Interviewer: The target is a Cro/C1-type helix-turn-helix DNA-binding protein from Flavobacteriales, possibly one domain of it: MDKLSKSICSYIAQNWIEESKSQRSFALDHAIDEKTVRRIKSDPDYIISLVTLKKICDARNIRLSEFLELLGY

The starting antibody Fv, with its heavy (H:) and light (L:) chains each numbered sequentially, is: VH: EVQLQQSGPELVQPGASVKISCKTSGYSFSSIYLHWVKQSHGKSLEWIGGILSSSGKTSYKQSFKDKATLTVDKSSSTAYMELNSLTSEDSAVYYCATGRLEYWGQGTLVTVSA VL: DILLTQSPAILSVSPGERVSFSCRASQSVGYMFHWFQQRINGSPRLLIEYADILASGIPSRFSGSGSGTDFTLTINSVESEDIADYYCQQSTKGTITFGSGTKLEIK

A model of the two together, with the target as the first chain:
């Protein structure tokens, strides 16, 4: 449970958020709150919601199932 | 129990190609991401690339894009890596591993004769 | 590319001693950082995931710490079966890289 959210959030932070111009721009591009972006990047105990993850995957044009497969789930 | 069984050792001539297999069991192949890793004798591990078994989509380390080709056969739960235009620098043990690198095959020794 | 620098190249310790392995990344990898053990003639074995999560089946004498660029693997009380090479690994920015390894020797 903790490992899954840490896997998801670590991937998003290091591969997608770090490549964005800012946390604000990432939030706008993915239709999520900037405070959620901050939690994904900086809160090791944050548990991402399925809805939030789906929004991010939609914006990245990746199926949720393919994203989880990529992470080894 | 998850197992990755690789094909046996290969002794090949320079310029040839080789195709290594990695058969998975105890895990749904349709939802597995597989990595391929090279280890030259006495050296560290080098990531070659990976493949989504669901779609066949691949990702390669830049230095391996013209060297390696990754494929999957869902019907046999088997992933393949083909190495082309072999040279002595390609002599190594090659591993397949699951998407979090938590389960590894036993390795396949490829020896390119001088 | 992100360079992982492991130090030292060789650690030589007595059974029961506490030992620490160091790995430094050339740029931040956040928590996308993992540790592996490889015994002679063996395949790599995952020890620690995401800097500090003990992998399944790994003895509790192993632990990991760090984030960003500086990471440590610790064996609290070394046992003879811990003779192996140890590798750090990162998986950020669409690529996977491994460190050059640290060999653990038991006196």

Designer: All structures and binding effects here are computed by a model, not measured.

Interviewer: What happens with H:Y33F, L:Y50W and L:T92G together?

Designer: The variant ranks far lower than the starting design, our baseline. Originally, H:Tyr33 rests against the target's Glu69 and Leu70, L:Tyr50 lies along Lys6, Ser7 and Ser10, and L:Thr92 hydrogen-bonds to the backbone of Gln14. The replacements remove a hydroxyl, enlarge a ring and delete a side chain. The model cannot place this antibody reliably, so their effects cannot be separated.

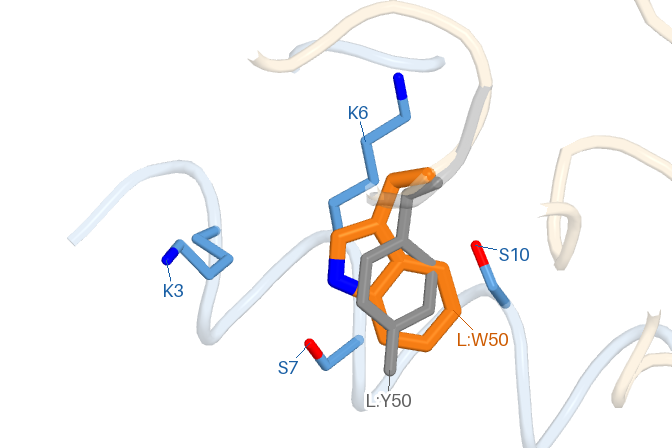
L:Y50W overlaid on the baseline pose near Lys3, Lys6, Ser7 and Ser10, with the old side chain gray, the new one orange and target residues blue. Each close-up shows one of several predicted models, with close polar atoms joined by dashes; the text counts only contacts that most of the models share.

Interviewer: How about L:G30N with L:E49I?

Designer: Predicted binding is much weaker, again with no dependable placement. L:Gly30 only grazes the target's Gln14, while the framework residue L:Glu49 forms a salt bridge with Lys3. Isoleucine cannot pair with that charge, which is a plausible cost, though asparagine may also fit poorly where glycine sits.

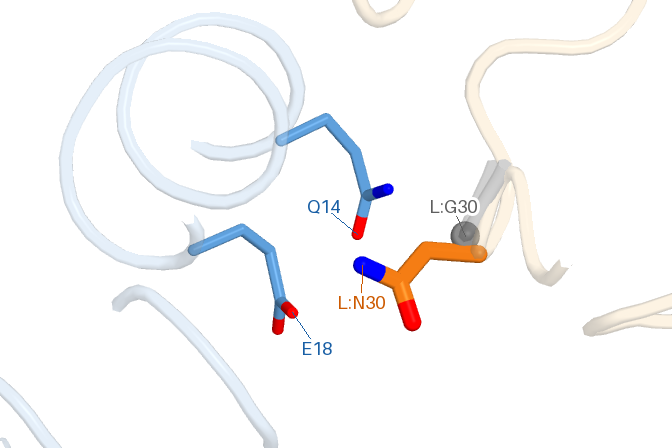
L:G30N overlaid on the baseline pose, near the target's Gln14 and Glu18.

Interviewer: And L:E49D with L:I53Y?

Designer: This pair also ranks far lower. Aspartate keeps the negative charge facing the target's Lys3, with a shorter reach. Tyrosine is bulkier than L:Ile53, which sits in CDR-L2 against Lys3 and Lys6, so crowding is conceivable. The pose is too uncertain to tell, and the baseline stays.

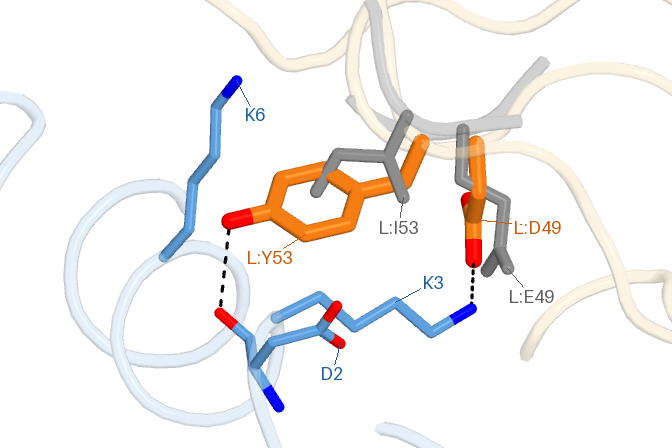
L:I53Y and L:E49D with the target's Asp2, Lys3 and Lys6.

Interviewer: What do H:R100M and L:S91Y do?

Designer: Predicted binding is improved. In CDR-H3, H:Arg100 touches the target's Gly72 and Tyr73 and hydrogen-bonds to the Gly72 backbone, but it also brings positive charge close to Lys3. Methionine removes that repulsion and settles against Tyr11, Leu70 and Leu71. In CDR-L3, L:Ser91 hardly reaches Asn15, whereas tyrosine contacts Tyr11 and Asn15 and bonds to the latter through its backbone.

Nearby, L:Lys93 gains contacts with Gln14 and Glu18, although some others go, including a hydrogen bond from the H:Ser54 backbone to Glu69. Better coverage of the hydrophobic surface around Tyr11 is a likely explanation, but neither replacement can be credited alone. Both enter the baseline.

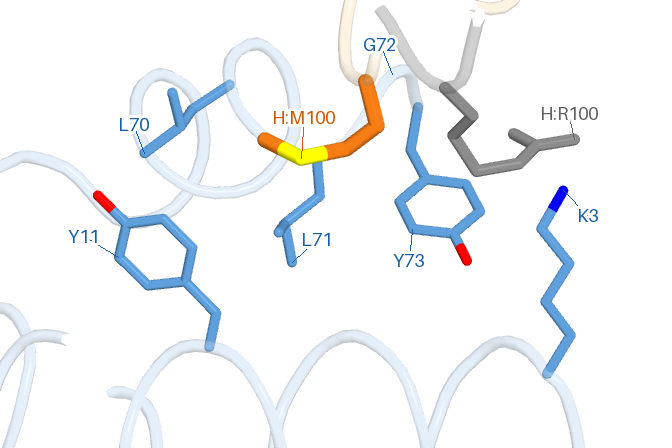
H:R100M among the target's Lys3, Tyr11, Leu70, Leu71, Gly72 and Tyr73.

Interviewer: On that baseline, what about H:K57E, L:D52S and L:I53R?

Designer: The ranking falls sharply, and no trustworthy pose emerges. H:Lys57 pairs with the target's Glu66, L:Asp52 pairs with Lys6, and L:Ile53 touches Lys3. The variant puts an acid near an acid, removes a lysine's partner and places arginine beside another lysine. Mismatched charge is a reasonable inference.

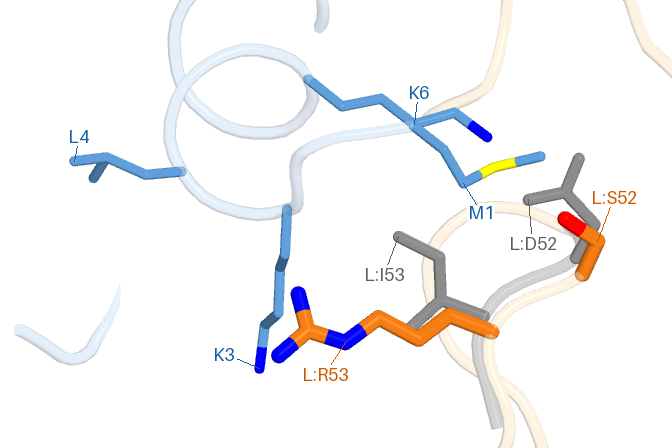
L:I53R and L:D52S overlaid on the baseline pose, beside the target's Met1, Lys3, Leu4 and Lys6.

Interviewer: How does H:K57R with L:G94N fare?

Designer: Predicted binding is essentially unchanged. H:Arg57 gives up lysine's salt bridge with the target's Glu66 and bonds to the Asn61 backbone instead. L:Asn94 keeps glycine's backbone hydrogen bond to Asn15 and adds bonds to the Asn15 backbone and Glu19. Gains and losses may cancel, or these polar contacts may offer little over bonding to water. Neither replacement is kept.

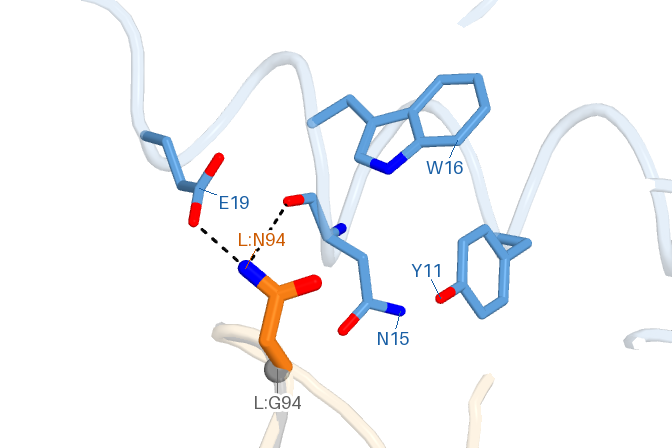
L:G94N with the target's Tyr11, Asn15, Trp16 and Glu19.

Interviewer: What if L:G94N comes with L:T92I instead?

Designer: That variant ranks lower. L:Thr92 hydrogen-bonds to both the backbone and side chain of the target's Gln14; isoleucine still touches it but has no hydroxyl to bond with. L:Asn94 retains the backbone bond to Asn15 and now reaches Tyr11. Meanwhile, L:Tyr91 loses its packing against Asn15, and L:Lys93 loses contacts with Gln14 and Glu18. Since L:G94N is tolerated in the previous pairing, I suspect the missing hydroxyl, though it is not isolated.

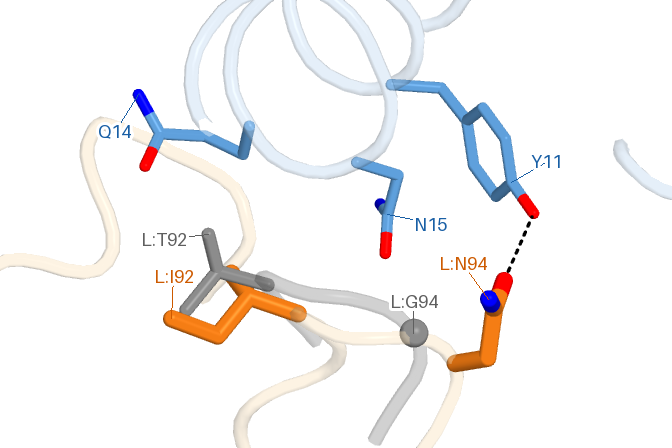
L:T92I and L:G94N with the target's Tyr11, Gln14 and Asn15.

Interviewer: What does H:L52M do on its own?

Designer: Predicted binding is stronger, and this becomes the baseline. Leucine and methionine at this CDR-H2 position both lie against the target's Glu66 and Glu69. However, H:Ser54 recovers its backbone hydrogen bond to Glu69, and L:Tyr31 makes contact with Pro44. The flexible, unbranched methionine may fit better along the glutamates' carbon stems, letting the loop settle.

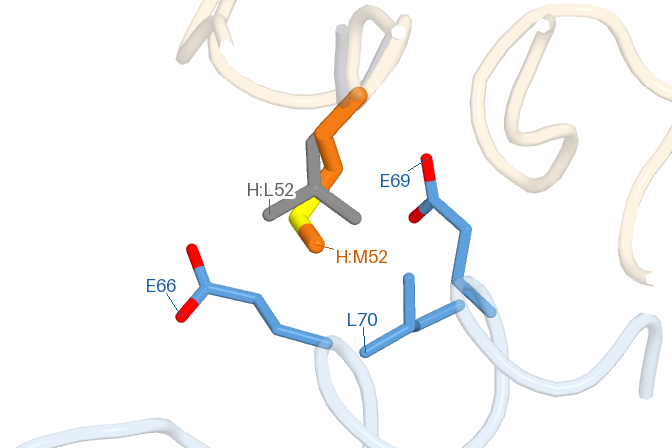
H:L52M beside the target's Glu66, Glu69 and Leu70.

Interviewer: Where do H:Y33H, L:Y50K and L:Y91E leave the design?

Designer: Far below the baseline, with its position on the target unresolved. Each replaces a tyrosine that contacts the target: H:Tyr33 at Glu69 and Leu70, L:Tyr50 at Lys6, Ser7 and Ser10, and L:Tyr91 at Tyr11 and Asn15. Losing those broad rings probably hurts, and the new lysine may be repelled by Lys6.

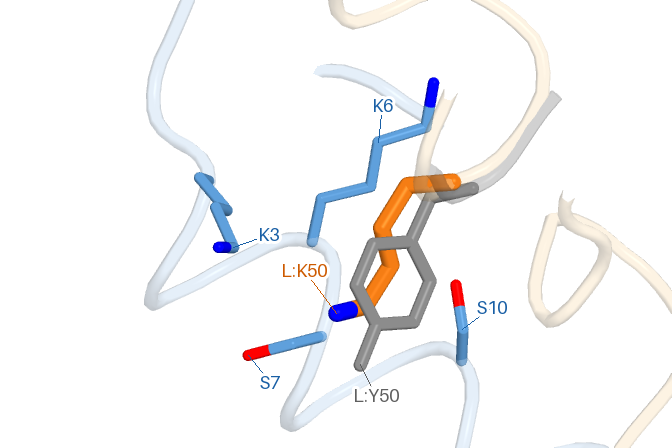
L:Y50K overlaid on the baseline pose, with the target's Lys3, Lys6, Ser7 and Ser10.

Interviewer: And H:S30G, L:Y31G and L:G94H?

Designer: Predicted binding is greatly reduced. H:Ser30 only brushes the target's Glu69, and glycine makes no lasting contact. L:Gly31 gives up tyrosine's packing against Lys6 and Pro44 for a backbone bond to Gln14. L:His94 keeps the backbone bond to Asn15, adds further contact there and bonds to Glu19.

Elsewhere, L:Tyr50 trades its bond to Lys6 for one to Ser7, L:Tyr91 shifts its bond from Asn15 to Gln14, and L:Ile53 leaves Lys3. The light chain seems to slip, perhaps for lack of the CDR-L1 ring.

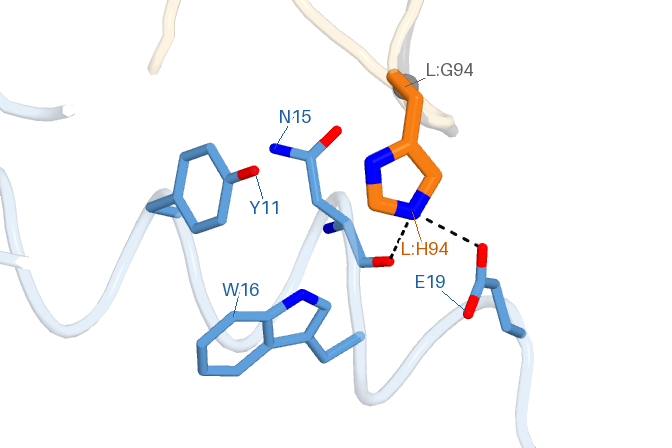
L:G94H with the target's Tyr11, Asn15, Trp16 and Glu19.

Interviewer: What comes of H:G99T with L:K93S?

Designer: It ranks much lower. H:Gly99 is only just in reach of the target's Leu70 and Gly72, while threonine presses against Leu70 and Leu71. L:Ser93 preserves lysine's backbone bonds to Gln14 and Asn15 but loses contact with Glu18. H:Tyr33 also leaves Glu69, and H:Ser53 and H:Ser54 lose their backbone bonds to it. Added bulk in CDR-H3 may lever the heavy chain away, though removing a lysine near acidic residues could matter too.

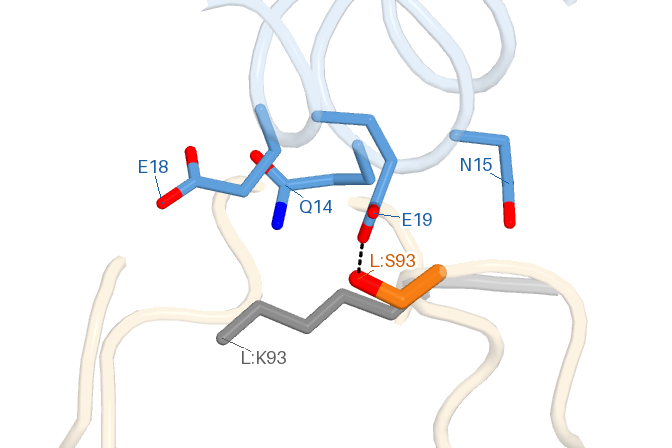
L:K93S with the target's Gln14, Asn15, Glu18 and Glu19.

Interviewer: How about H:L34P, L:E49D and L:T95I?

Designer: This variant ranks higher, and all three are carried forward. Neither leucine nor proline at H:34 holds a contact with the target, and L:Ile95 loses threonine's faint touch on Asn15. L:Asp49 keeps the salt bridge to Lys3. H:Tyr27 gains a hydrogen bond to the Gly72 backbone, while H:Lys57 loses its bridge to Glu66.

The contacts do not clearly explain the gain; proline may reshape CDR-H1. Aspartate is evidently acceptable at L:49 here, which casts suspicion on L:I53Y in their earlier pairing, though the baseline has changed since.

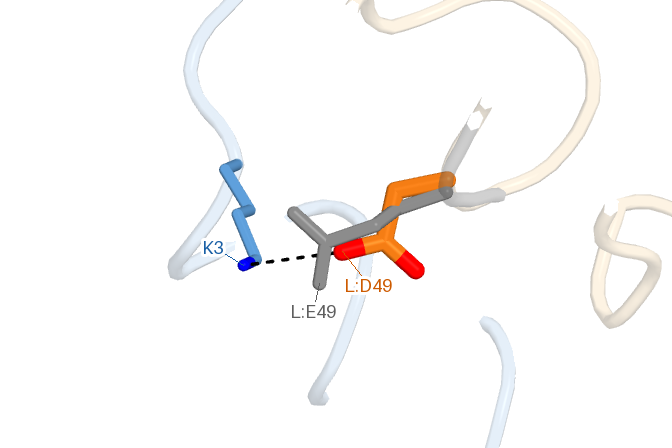
L:E49D beside the target's Lys3.

Interviewer: What about H:S28T with H:K57R?

Designer: The ranking is about level, so the baseline stands. Neither serine nor threonine at H:28 engages the target consistently. H:Lys57 now has no regular partner either, and arginine merely skims Asn61. These conservative replacements seem too peripheral to matter.

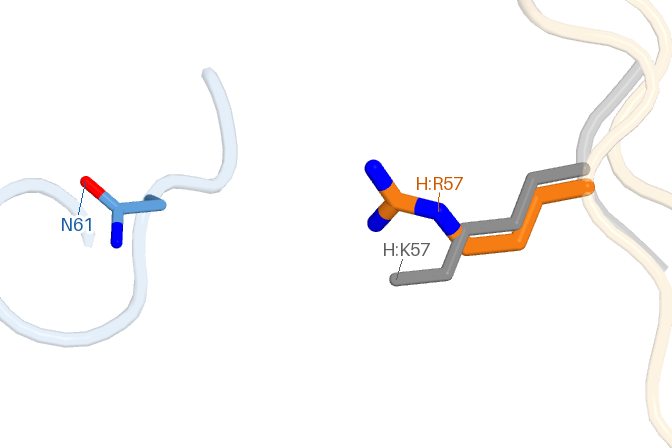
H:K57R near the target's Asn61.

Interviewer: What is the effect of H:Y33P, H:S54K and L:Y31H?

Designer: Predicted binding is far weaker. Proline at H:33 abandons the target's Glu69 and Leu70. H:Lys54 exchanges serine's hydrogen bonds to Glu69 for a bond to Ser65 and contact with Glu66. L:His31 still meets Lys6 but, unlike tyrosine, misses Pro44. H:Met52 moves off Glu69 and onto Leu70, and H:Tyr27 loses Gly72. New contacts, such as H:Ser55 bonding to Glu66, apparently cannot make up for the loosened hold on Glu69.

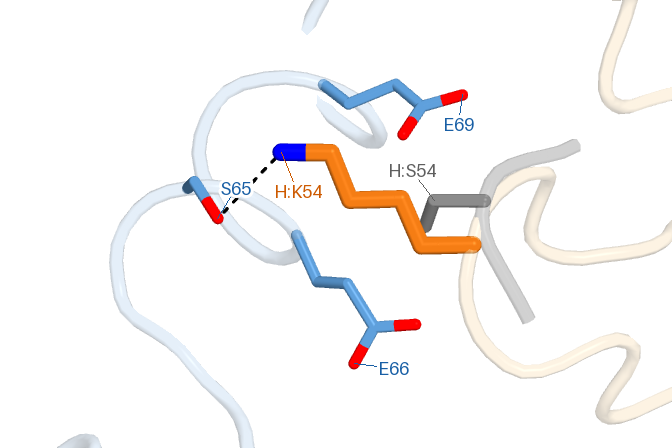
H:S54K with the target's Ser65, Glu66 and Glu69.

Interviewer: And H:Y33F, L:V29P and L:Y50F?

Designer: The variant ranks far lower. L:Phe50 retains tyrosine's contacts with the target's Lys3, Lys6, Ser7 and Ser10, and L:Pro29, like valine, only grazes Gln14. H:Phe33 keeps Leu70 but loses Glu69. H:Met52 also leaves Glu66 and Glu69 for Leu70, and H:Ser53 loses its backbone bond to Glu69. This suggests the H:Tyr33 hydroxyl helps seat the heavy chain, although proline could also distort CDR-L1.

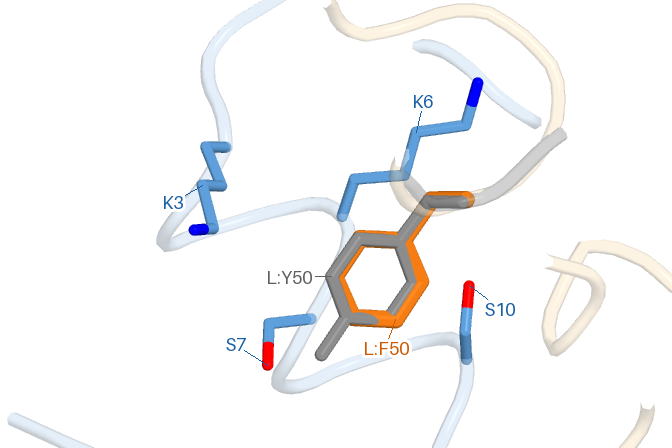
L:Y50F with the target's Lys3, Lys6, Ser7 and Ser10.

Interviewer: Which design comes out best overall?

Designer: The one carrying H:L34P, H:L52M, H:R100M, L:E49D, L:S91Y and L:T95I. It ranks far higher than the start, and its interface is predicted with confidence.

Its sequence is: VH: EVQLQQSGPELVQPGASVKISCKTSGYSFSSIYPHWVKQSHGKSLEWIGGIMSSSGKTSYKQSFKDKATLTVDKSSSTAYMELNSLTSEDSAVYYCATGMLEYWGQGTLVTVSA VL: DILLTQSPAILSVSPGERVSFSCRASQSVGYMFHWFQQRINGSPRLLIDYADILASGIPSRFSGSGSGTDFTLTINSVESEDIADYYCQQYTKGIITFGSGTKLEIK

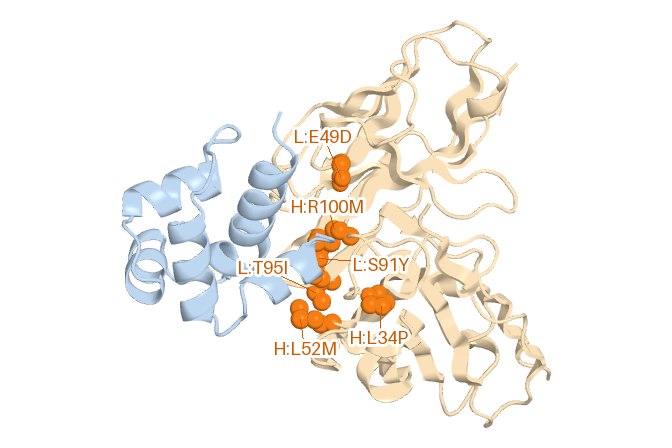
The final complex, with the target pale blue, the binder pale orange and side chains that differ from the start as orange spheres.

Interviewer: So what does this target want from a binder?

Designer: The predictions favor hydrophobic coverage around the target's Tyr11 and Leu71, supplied by H:Met100 and L:Tyr91, with L:Met32 alongside. At Glu69, they favor H:Tyr33, a flexible H:Met52 and small hydrogen-bonding serines at H:53 and H:54. Lys3 and Lys6 suit acids at L:49 and L:52, with L:Tyr31, L:Tyr50 and L:Ile53 providing packing. Along Gln14 and Asn15, the favored arrangement is the L:Thr92 hydroxyl plus backbone bonds from CDR-L3, with L:Lys93 reaching Glu18 and Glu19.

They argue against positive charge near the target's lysines, losing the interface tyrosine rings, adding bulk at H:99 and anything that loosens the hold on Glu69. Extra polar contacts at L:94 bring no evident predicted gain. Only H:L52M is tested alone, so the other preferences are inferred from combinations.